# Problems at the interface of a nanobody and a PqqD family chaperone

The target is a PqqD family chaperone for lasso peptide biosynthesis, from Paenibacillaceae.

Target sequence (possibly one domain of the protein): MSHSLEFPNRLFTQADGNLVSDMNGEKVMLSIQSGKYYNLGEIGGRIWELIASPLSVGQITDILVNEYEVDPAECSQEVERFIQALSKEQLVRSMDALPE

Starting nanobody, residues numbered sequentially: QVQLVESGGGLVQAGGSLRLSCAASGSLLFMSTLGWYRQAPGKQRELVAVIISRRRINYADSVEGRSTISSDNAKNTVYLQLSSLKPEDTAVYYCNAIRPPFSSDDEPEDYWGQGTQVTVSS

The predicted pose of the binder on its target:
């Protein structure tokens, strides 16, 4: 029986305090607090839309693989990299999903 | 780190066609720009074709109507189809991919291949 704590099931969702504009299918974000701009692009912008509700990297990856017909392992790595970048800048909130 | 490797160049007769391929060692999913450039002897490197934001395609005037750029997401490969080739198309052709900077404090990641020679004989 495994009792992994949280990281396989960690969920991510949008943090408050950011202004987002859609510019020709790409999103640009401004953090009101820091004044920094973020280039989410097309794919990062899609990820941002998806995490309006809490989702795991795996769930995000599954959606993108279906929408863009990309290799799942490479997509997962890119999604994780992007989520980590958002997290480092405190643009997302994280929480653990319930077991089962 | 993404490495780009071009292939498909060679010697071709004027009026002929070639398909160039650019294989990436990793995902191209987050690249904002995928493109082909060329450099003829003694000239500056110039744009041939580019895909911007996976949607917009721009061609240099010199190849418009004779070239098609495309990509295959599953194979992480970018293609350039050239037709109606002319001697002035002789050049080394380079593949380029650009990952945009994440924030205003970051720099873009700009990747280039080593090039593939295209020689068009008359």
């Amino acid at each position: 029986m495994s009792h992994s704590l949280e990281f396989p099931n960690r969920l991510f969702t949008q943090a408050d305090g950011n202004l987002v504009s859609d510019m020709n299918g790409e999103k640009v974000m401004l953090s009101i607090q820091s004044g920094k701009y973020y280039n989410l692009g097309e794919i990062g912008g899609r990820i941002w839309e998806l995490i309006a509700s809490p989702l795991s990297v795996g769930q995000i990856t599954d959606i993108l693989v279906n929408e863009y017909e990309v290799d799942p392992a490479e997509c997962s790595q890119e999604v994780e990299r992007f989520i980590q970048a958002l997290s480092k800048e405190q643009l997302v909130r994280s929480m653990d999903a319930l077991p089962e | 780190q993404v490495q780009l490797v071009e292939s498909g160049g060679g010697l071709v007769q004027a009026g002929g066609s070639l398909r160039l391929s650019c294989a990436a060692s990793g995902s191209l999913l987050f690249m904002s720009t995928l493109g082909w450039y060329r450099q003829a002897p003694g000239k500056q490197r110039e744009l041939v074709a580019v895909i911007i934001s996976r949607r917009r395609i721009n061609y240099a005037d010199s190849v418009e109507g004779r070239s098609t750029i495309s990509s295959d997401n599953a194979k992480n490969t970018v293609y350039l189809q050239l037709s109606s080739l002319k001697p002035e198309d002789t050049a080394v052709y380079y593949c380029n991919a650009i990952r945009p900077p994440f924030s205003s404090d970051d720099e873009p990641e700009d990747y280039w291949g080593q090039g593939t020679q295209v020689t068009v004989s008359s």

Every structure and every binding outcome below is computed; nobody has made these proteins or measured their binding.

## CDR1 at the target's helices

Problem: Characterise the effect of Leu29Phe/Thr33Ser/Asn58Lys/Pro101Gly on binding to the target.

Solution: Unfavourable: predicted binding suffers, and the starting design remains the best design so far. In CDR1, Leu29 packs on the target's Ile43 and Tyr68; Phe29 keeps both and adds Leu64 and Val70. In CDR3, however, the backbone of Pro101 hydrogen-bonds to target Asn39, and Gly101 hardly meets that residue. Binder Asn73 also loses a hydrogen bond to the backbone of Tyr68, while Arg55 gains a salt bridge with Glu42. Residues 33 and 58 have no steady target contact before or after. The lost hydrogen bonds may outweigh the extra greasy contact, but the four mutations cannot be separated.

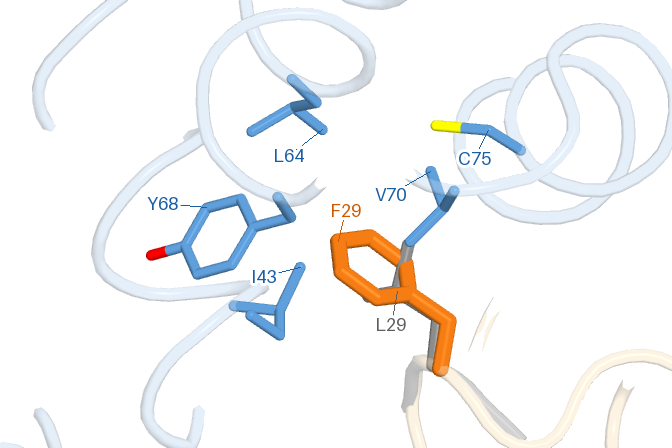
Leu29Phe, with the old side chain in gray, the new one in orange and target residues Ile43, Leu64, Tyr68, Val70 and Cys75 in blue. Only one of the repeated predictions is pictured each time, with dashes for its possible hydrogen bonds; the text goes by what most predictions agree on, which may be fewer bonds.

Problem: How is binding affected by Gly26Asn/Leu29Asn/Phe30Leu/Phe102Leu?

Solution: Negatively, and by a large predicted margin; the starting design stays in place. The model finds no trustworthy pose for this variant, so only the old contacts can be discussed. Phe30 packs on target residues Ile43, Ile47, Glu78 and Phe82, and Phe102 in CDR3 on Tyr38, Phe82, Ala85 and Leu86. Gly26 makes only slight contact with Glu74. One plausible weakness is Asn29, a polar side chain where Leu29 meets Ile43 and Tyr68, though the step does not isolate it.

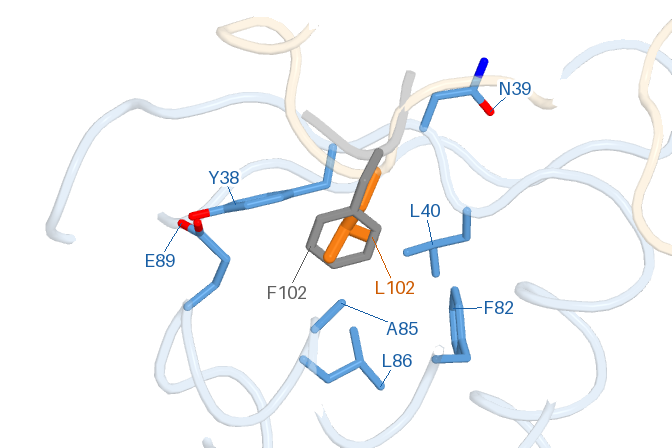
Phe102Leu, drawn with target residues Tyr38, Asn39, Leu40, Phe82, Ala85, Leu86 and Glu89.

Problem: I'd be very thankful if you could tell me whether the Phe30Glu variant loses or gains affinity relative to the best design so far.

Solution: It loses affinity, by a wide margin in the prediction, and is not carried forward. Here a single mutation bears the whole effect. Phe30 sits in CDR1 against the target's Ile43, Ile47, Glu78 and Phe82; with Glu30, no reliable pose remains. The likely reason is charge: a negative side chain suits neither the greasy residues nor the acidic Glu78.

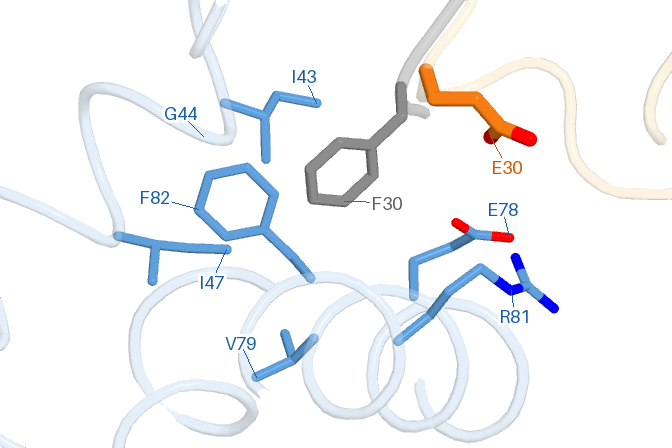
Phe30Glu, drawn with target residues Ile43, Gly44, Ile47, Glu78, Val79, Arg81 and Phe82.

Problem: Relative to the best design so far, would Gly26Phe/Phe30Gly/Arg55Lys/Phe102Ile be expected to raise or lower binding to the target?

Solution: Lower it, most likely, and severely; the starting design is kept. Again the model offers no dependable pose. Before the change, Phe30 and Phe102 supply broad greasy contact, and the side chain of Arg55 in CDR2 hydrogen-bonds to the backbone of target Asn24. Gly30 has no side chain with which to cover Ile43 or Phe82, which probably hurts, but the share owed to each mutation is unknown.

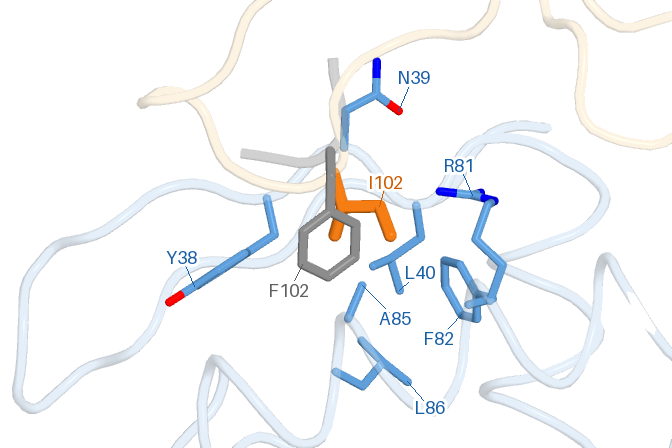
Phe102Ile, drawn with target residues Tyr38, Asn39, Leu40, Arg81, Phe82, Ala85 and Leu86.

## CDR3 along the target's strand

Problem: Characterise the effect of Ser103Ile on binding to the target.

Solution: Favourable: predicted binding improves, and this variant becomes the best design so far. Ser103 packs on the target's Tyr38; Ile103 does so too and also reaches Glu89. Nearby, the side chain of Ser104 gains a hydrogen bond to the backbone of Tyr37, and Arg55 gains a salt bridge with Glu42, while Asp105 gives up its salt bridge with Lys36. A larger, greasier side chain probably suits the aromatic face of Tyr38 better than small, polar serine.

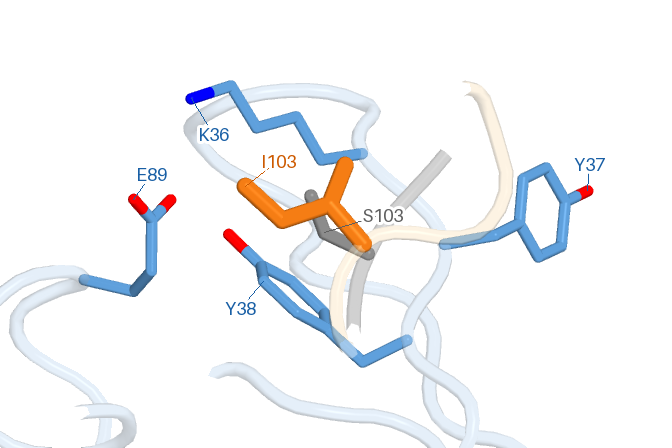
Ser103Ile, drawn with target residues Lys36, Tyr37, Tyr38 and Glu89.

Problem: How is binding affected by Gly26Asn/Leu29Ile/Phe102Leu/Ser104Arg?

Solution: Positively, according to the prediction; all four mutations join Ile103 in the new best design so far. The side chain of Asn26 gains a hydrogen bond to target Glu78. Ile29 repeats Leu29's contacts with Ile43, Tyr68 and Val70. Leu102 keeps Tyr38, Phe82, Ala85 and Leu86, losing only Glu89, and its backbone still pairs with Asn39. Arg104 keeps its backbone pairing with Tyr37 and packs on Tyr37 and Asn39, but Ser104's side-chain hydrogen bonds go, as does the Arg55 salt bridge with Glu42. The new polar contact at Asn26 may help; the credit belongs to the group.

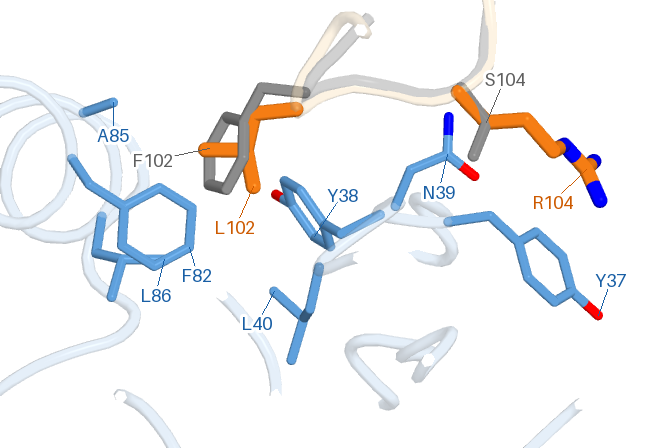
Phe102Leu and Ser104Arg, drawn with target residues Tyr37, Tyr38, Asn39, Leu40, Phe82, Ala85 and Leu86.

Problem: I'd be very thankful if you could tell me whether the Ser27Thr/Ser53Leu/Leu102Ile/Glu109Asp variant loses or gains affinity relative to the best design so far.

Solution: It loses affinity, heavily in the prediction, so the previous design stands. No credible pose survives. The residues replaced are Ser27, which packs on target Glu74; Ser53, hydrogen-bonded to Glu26; Leu102, set among Tyr38, Phe82, Ala85 and Leu86; and Glu109, in a salt bridge with Arg81. Leu53 cannot make a side-chain hydrogen bond, and Asp109 is shorter than Glu109. Either could contribute, but the contacts do not settle which matters.

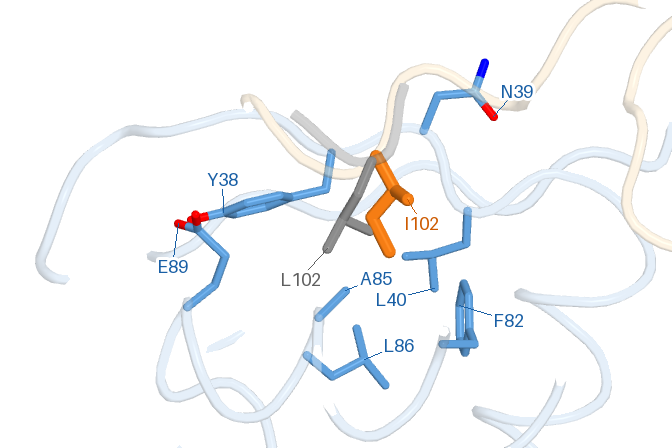
Leu102Ile, drawn with target residues Tyr38, Asn39, Leu40, Phe82, Ala85, Leu86 and Glu89.

## CDR1 beside the target's acidic residues

Problem: Relative to the best design so far, would Asn26Ile/Ile29Phe/Phe30Trp/Ile103Tyr be expected to raise or lower binding to the target?

Solution: Lower it, most likely, by a large margin; nothing is carried forward. Ile26 has no steady target contact, so Asn26's hydrogen bond to Glu78 disappears. Phe29 keeps Ile43 and Val70 but loses Tyr68. Trp30 meets the same residues as Phe30: Ile43, Ile47, Glu78 and Val79. In CDR3, Tyr103 keeps Tyr38 but trades Glu89 for Lys36. The added aromatic bulk apparently buys little new contact, while a polar one is lost.

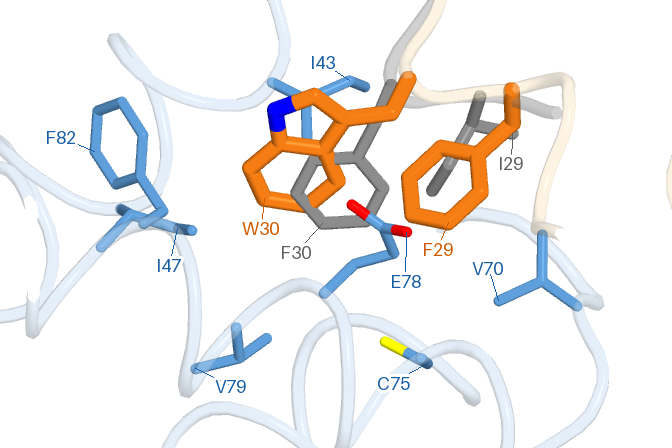
Ile29Phe and Phe30Trp, drawn with target residues Ile43, Ile47, Val70, Cys75, Glu78, Val79 and Phe82.

Problem: Characterise the effect of Ile29Phe/Phe30Met/Leu102Phe/Arg104Ser on binding to the target.

Solution: Unfavourable: predicted binding suffers, and the best design so far is unchanged. Phe29 keeps the target contacts of Ile29 and adds Leu64, Cys75 and Glu78. Met30 gains Phe82 but leaves Ile47 and Val79. Phe102 adds Glu89, and the side chain of Ser104 hydrogen-bonds to Asn39 and to the backbone of Tyr37. Against this, Asn26 loses its hydrogen bond to Glu78. With so many contacts gained, the contacts alone do not explain the poorer result.

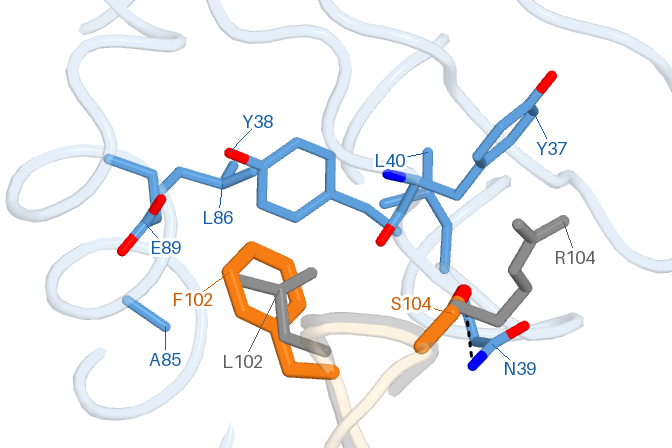
Leu102Phe and Arg104Ser, drawn with target residues Tyr37, Tyr38, Asn39, Leu40, Ala85, Leu86 and Glu89.

Problem: How is binding affected by Ser27Ile?

Solution: Negatively, in the prediction, and Ser27 is retained. Ser27 packs on the target's Glu74, whereas Ile27 only grazes Glu74 and Glu78. The loop around it changes partners: Asn26 swaps its side-chain hydrogen bond to Glu78 for a backbone one to Glu74, Leu28 packs on Glu74 and Cys75, and Ile29 loses Ile43 and Tyr68. A greasy side chain beside two acidic ones probably gains little, and here the greasy contacts of Ile29 are lost as well.

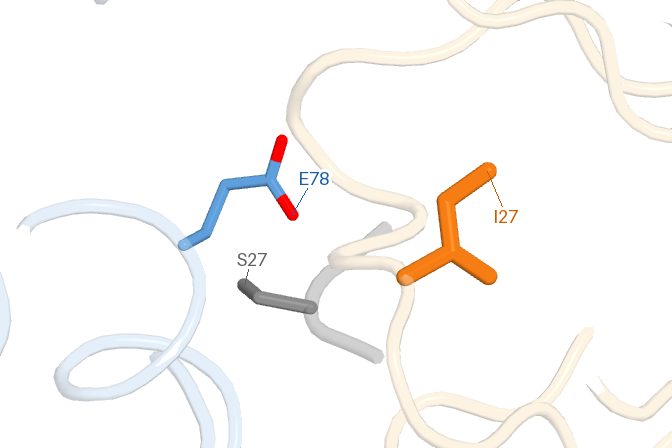
Ser27Ile, with the old binder laid onto the new pose and target residue Glu78 drawn.

Problem: I'd be very thankful if you could tell me whether the Ser27Ile/Phe30Leu/Thr33Ser/Ile57Lys variant loses or gains affinity relative to the best design so far.

Solution: It gains affinity, by prediction, and becomes the new best design so far. Ile27 now makes a backbone hydrogen bond to target Glu74, as does Asn26, whose side-chain bond to Glu78 goes. Ile29 again leaves Ile43 and Tyr68, but Leu30 packs on both, and on Val70, in place of Phe30's contacts with Ile47, Glu78 and Val79. Leu28 adds Val70 and Glu74. Ser33 and Lys57 make no steady target contact. Leu30 may make up for what Ile29 gives up, which would fit the different result for Ser27Ile alone, but the group shares the credit.

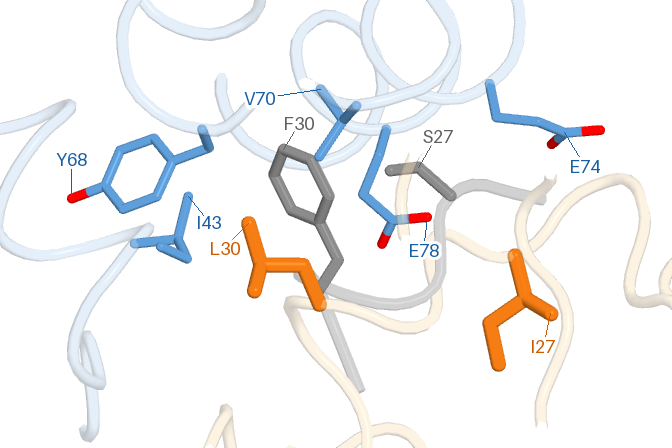
Ser27Ile and Phe30Leu, with the old binder laid onto the new pose and target residues Ile43, Tyr68, Val70, Glu74 and Glu78 drawn.

## CDR3 in the target's greasy patch

Problem: Relative to the best design so far, would Leu28Tyr/Leu102Val/Ile103Asp/Arg104Lys be expected to raise or lower binding to the target?

Solution: Lower it, most likely, and by a great deal; the current design is kept. There is no pose to rely on. Leu28 had packed on target residues Val70, Glu74, Cys75 and Glu78, Leu102 on Tyr38, Phe82, Ala85 and Leu86, Ile103 on Tyr38 and Glu89, and Arg104 on Tyr37. Asp103 would bring a negative charge near Glu89, a likely but unisolated fault.

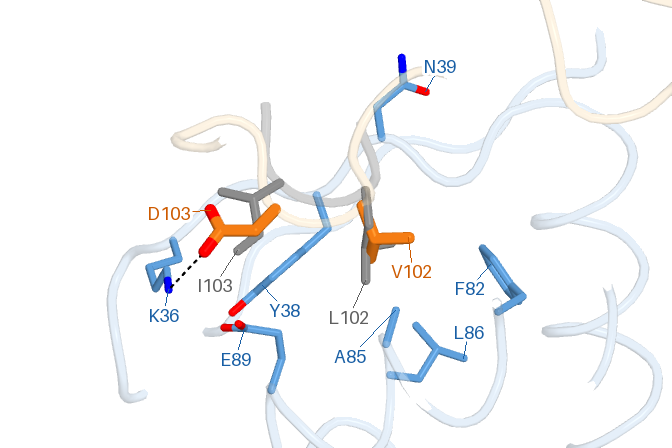
Leu102Val and Ile103Asp, drawn with target residues Lys36, Tyr38, Asn39, Phe82, Ala85, Leu86 and Glu89.

Problem: Characterise the effect of Leu102Phe on binding to the target.

Solution: Unfavourable: predicted binding suffers badly, and Leu102 stays. Phe102 keeps the backbone pairing with target Asn39 and packs on that residue, but loses Tyr38, Phe82, Ala85 and Leu86. Elsewhere, Asn73 loses its backbone pairing with Asp71, and Asn76 its contact with Glu74. Phenylalanine made these greasy contacts in the starting design, so the larger ring is probably a poor fit for the present loop rather than for the patch in general.

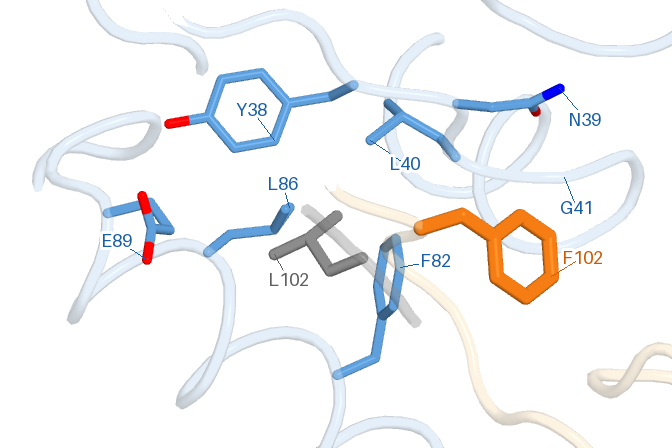
Leu102Phe, drawn with target residues Tyr38, Asn39, Leu40, Gly41, Phe82, Leu86 and Glu89.

Problem: How is binding affected by Ile27His/Ser53Arg/Arg99Asp/Leu102Tyr?

Solution: Negatively, and the predicted loss is large; none of the four is adopted. The model again lacks a convincing pose. Arg99 in CDR3 had formed a salt bridge with the target's Glu78 while packing on Arg81, despite the like charge. Asp99 reverses the sign and would be expected to repel Glu78. Tyr102 also replaces Leu102 in the greasy patch, so the damage cannot be assigned to one position.

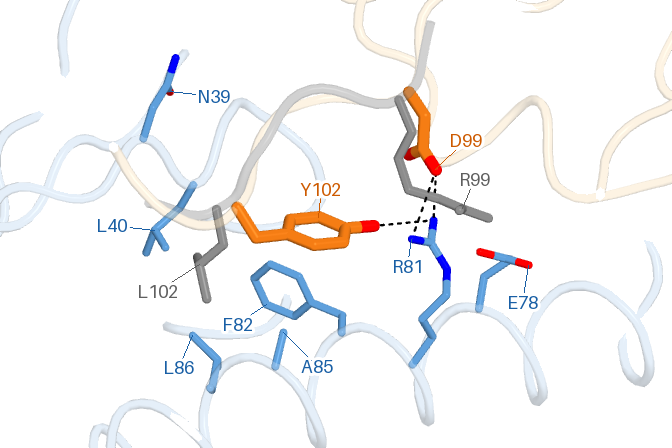
Arg99Asp and Leu102Tyr, drawn with target residues Asn39, Leu40, Glu78, Arg81, Phe82, Ala85 and Leu86.

Problem: I'd be very thankful if you could tell me whether the Leu102Thr variant loses or gains affinity relative to the best design so far.

Solution: It loses affinity, with a large predicted drop, and Leu102 is kept. Thr102 retains the backbone pairing with target Asn39, yet every side-chain contact with Tyr38, Phe82, Ala85 and Leu86 is gone. Threonine is smaller and more polar than leucine, which probably leaves the greasy patch poorly covered. The backbone pairing is evidently not enough by itself in the model.

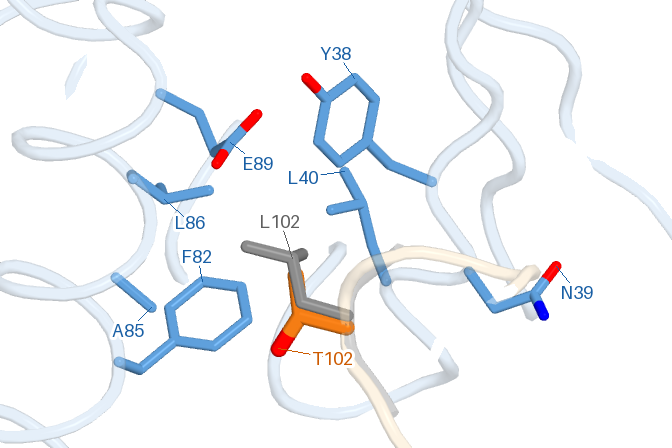
Leu102Thr, drawn with target residues Tyr38, Asn39, Leu40, Phe82, Ala85, Leu86 and Glu89.

## The end of CDR3 near Arg81

Problem: Relative to the best design so far, would Glu109Tyr be expected to raise or lower binding to the target?

Solution: Lower it, most likely; Glu109 remains. Its salt bridge with the target's Arg81 vanishes, and Tyr109 finds no steady target contact. Arg55 gains a salt bridge with Glu42, but this does not rescue the prediction. Tyrosine carries no negative charge to answer Arg81, the probable reason for the loss.

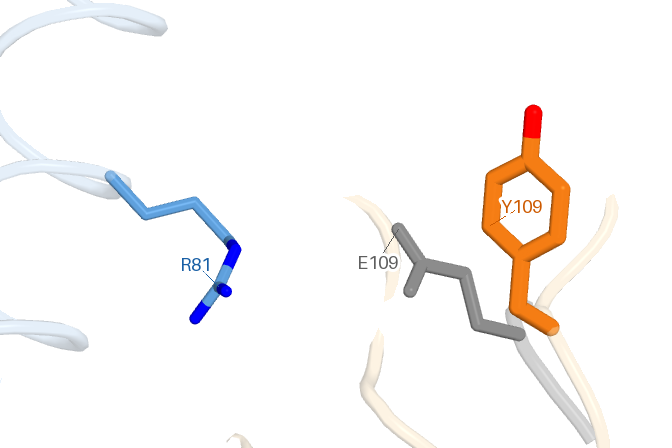
Glu109Tyr, drawn with target residue Arg81.

## The whole complex

The overall best is the design that gained Ile27, Leu30, Ser33 and Lys57 on top of Asn26, Ile29, Leu102, Ile103 and Arg104. Its predicted binding is far better than the starting design's.

Final nanobody: QVQLVESGGGLVQAGGSLRLSCAASNILILMSSLGWYRQAPGKQRELVAVIISRRRKNYADSVEGRSTISSDNAKNTVYLQLSSLKPEDTAVYYCNAIRPPLIRDDEPEDYWGQGTQVTVSS

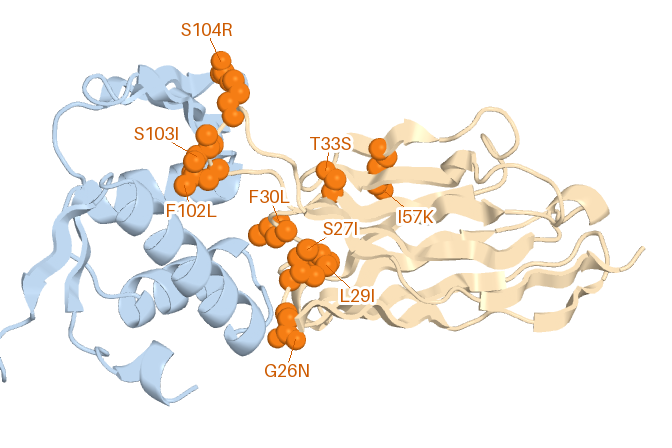
The whole final complex, with the target in pale blue, the binder in pale orange and the side chains that differ from the start as orange spheres.

## What this target asks of a binder

The predictions favor a greasy side chain of middling size at position 102, set against the target's Tyr38, Phe82, Ala85 and Leu86. In the final loop Leu102 serves, while phenylalanine or threonine alone costs a great deal; valine, isoleucine and tyrosine appear only in groups that fail. Beside it, Ile103 is favored over serine on Tyr38, and an acidic residue near Glu89 looks risky.

CDR1 should offer greasy contact to Ile43, Tyr68 and Val70. Glutamate at position 30 is clearly disfavored, whereas Leu30 appears in both a failed and a successful group, so its neighbors matter. Phe29 occurs only in losing groups. Ile27 loses alone but belongs to the winning group, so it should be judged together with position 30.

Charge needs matching too. Glu109 answers the target's Arg81, and removing it alone weakens predicted binding. Arg99 faces Glu78, where a negative replacement is best avoided, though that was tried only alongside other mutations.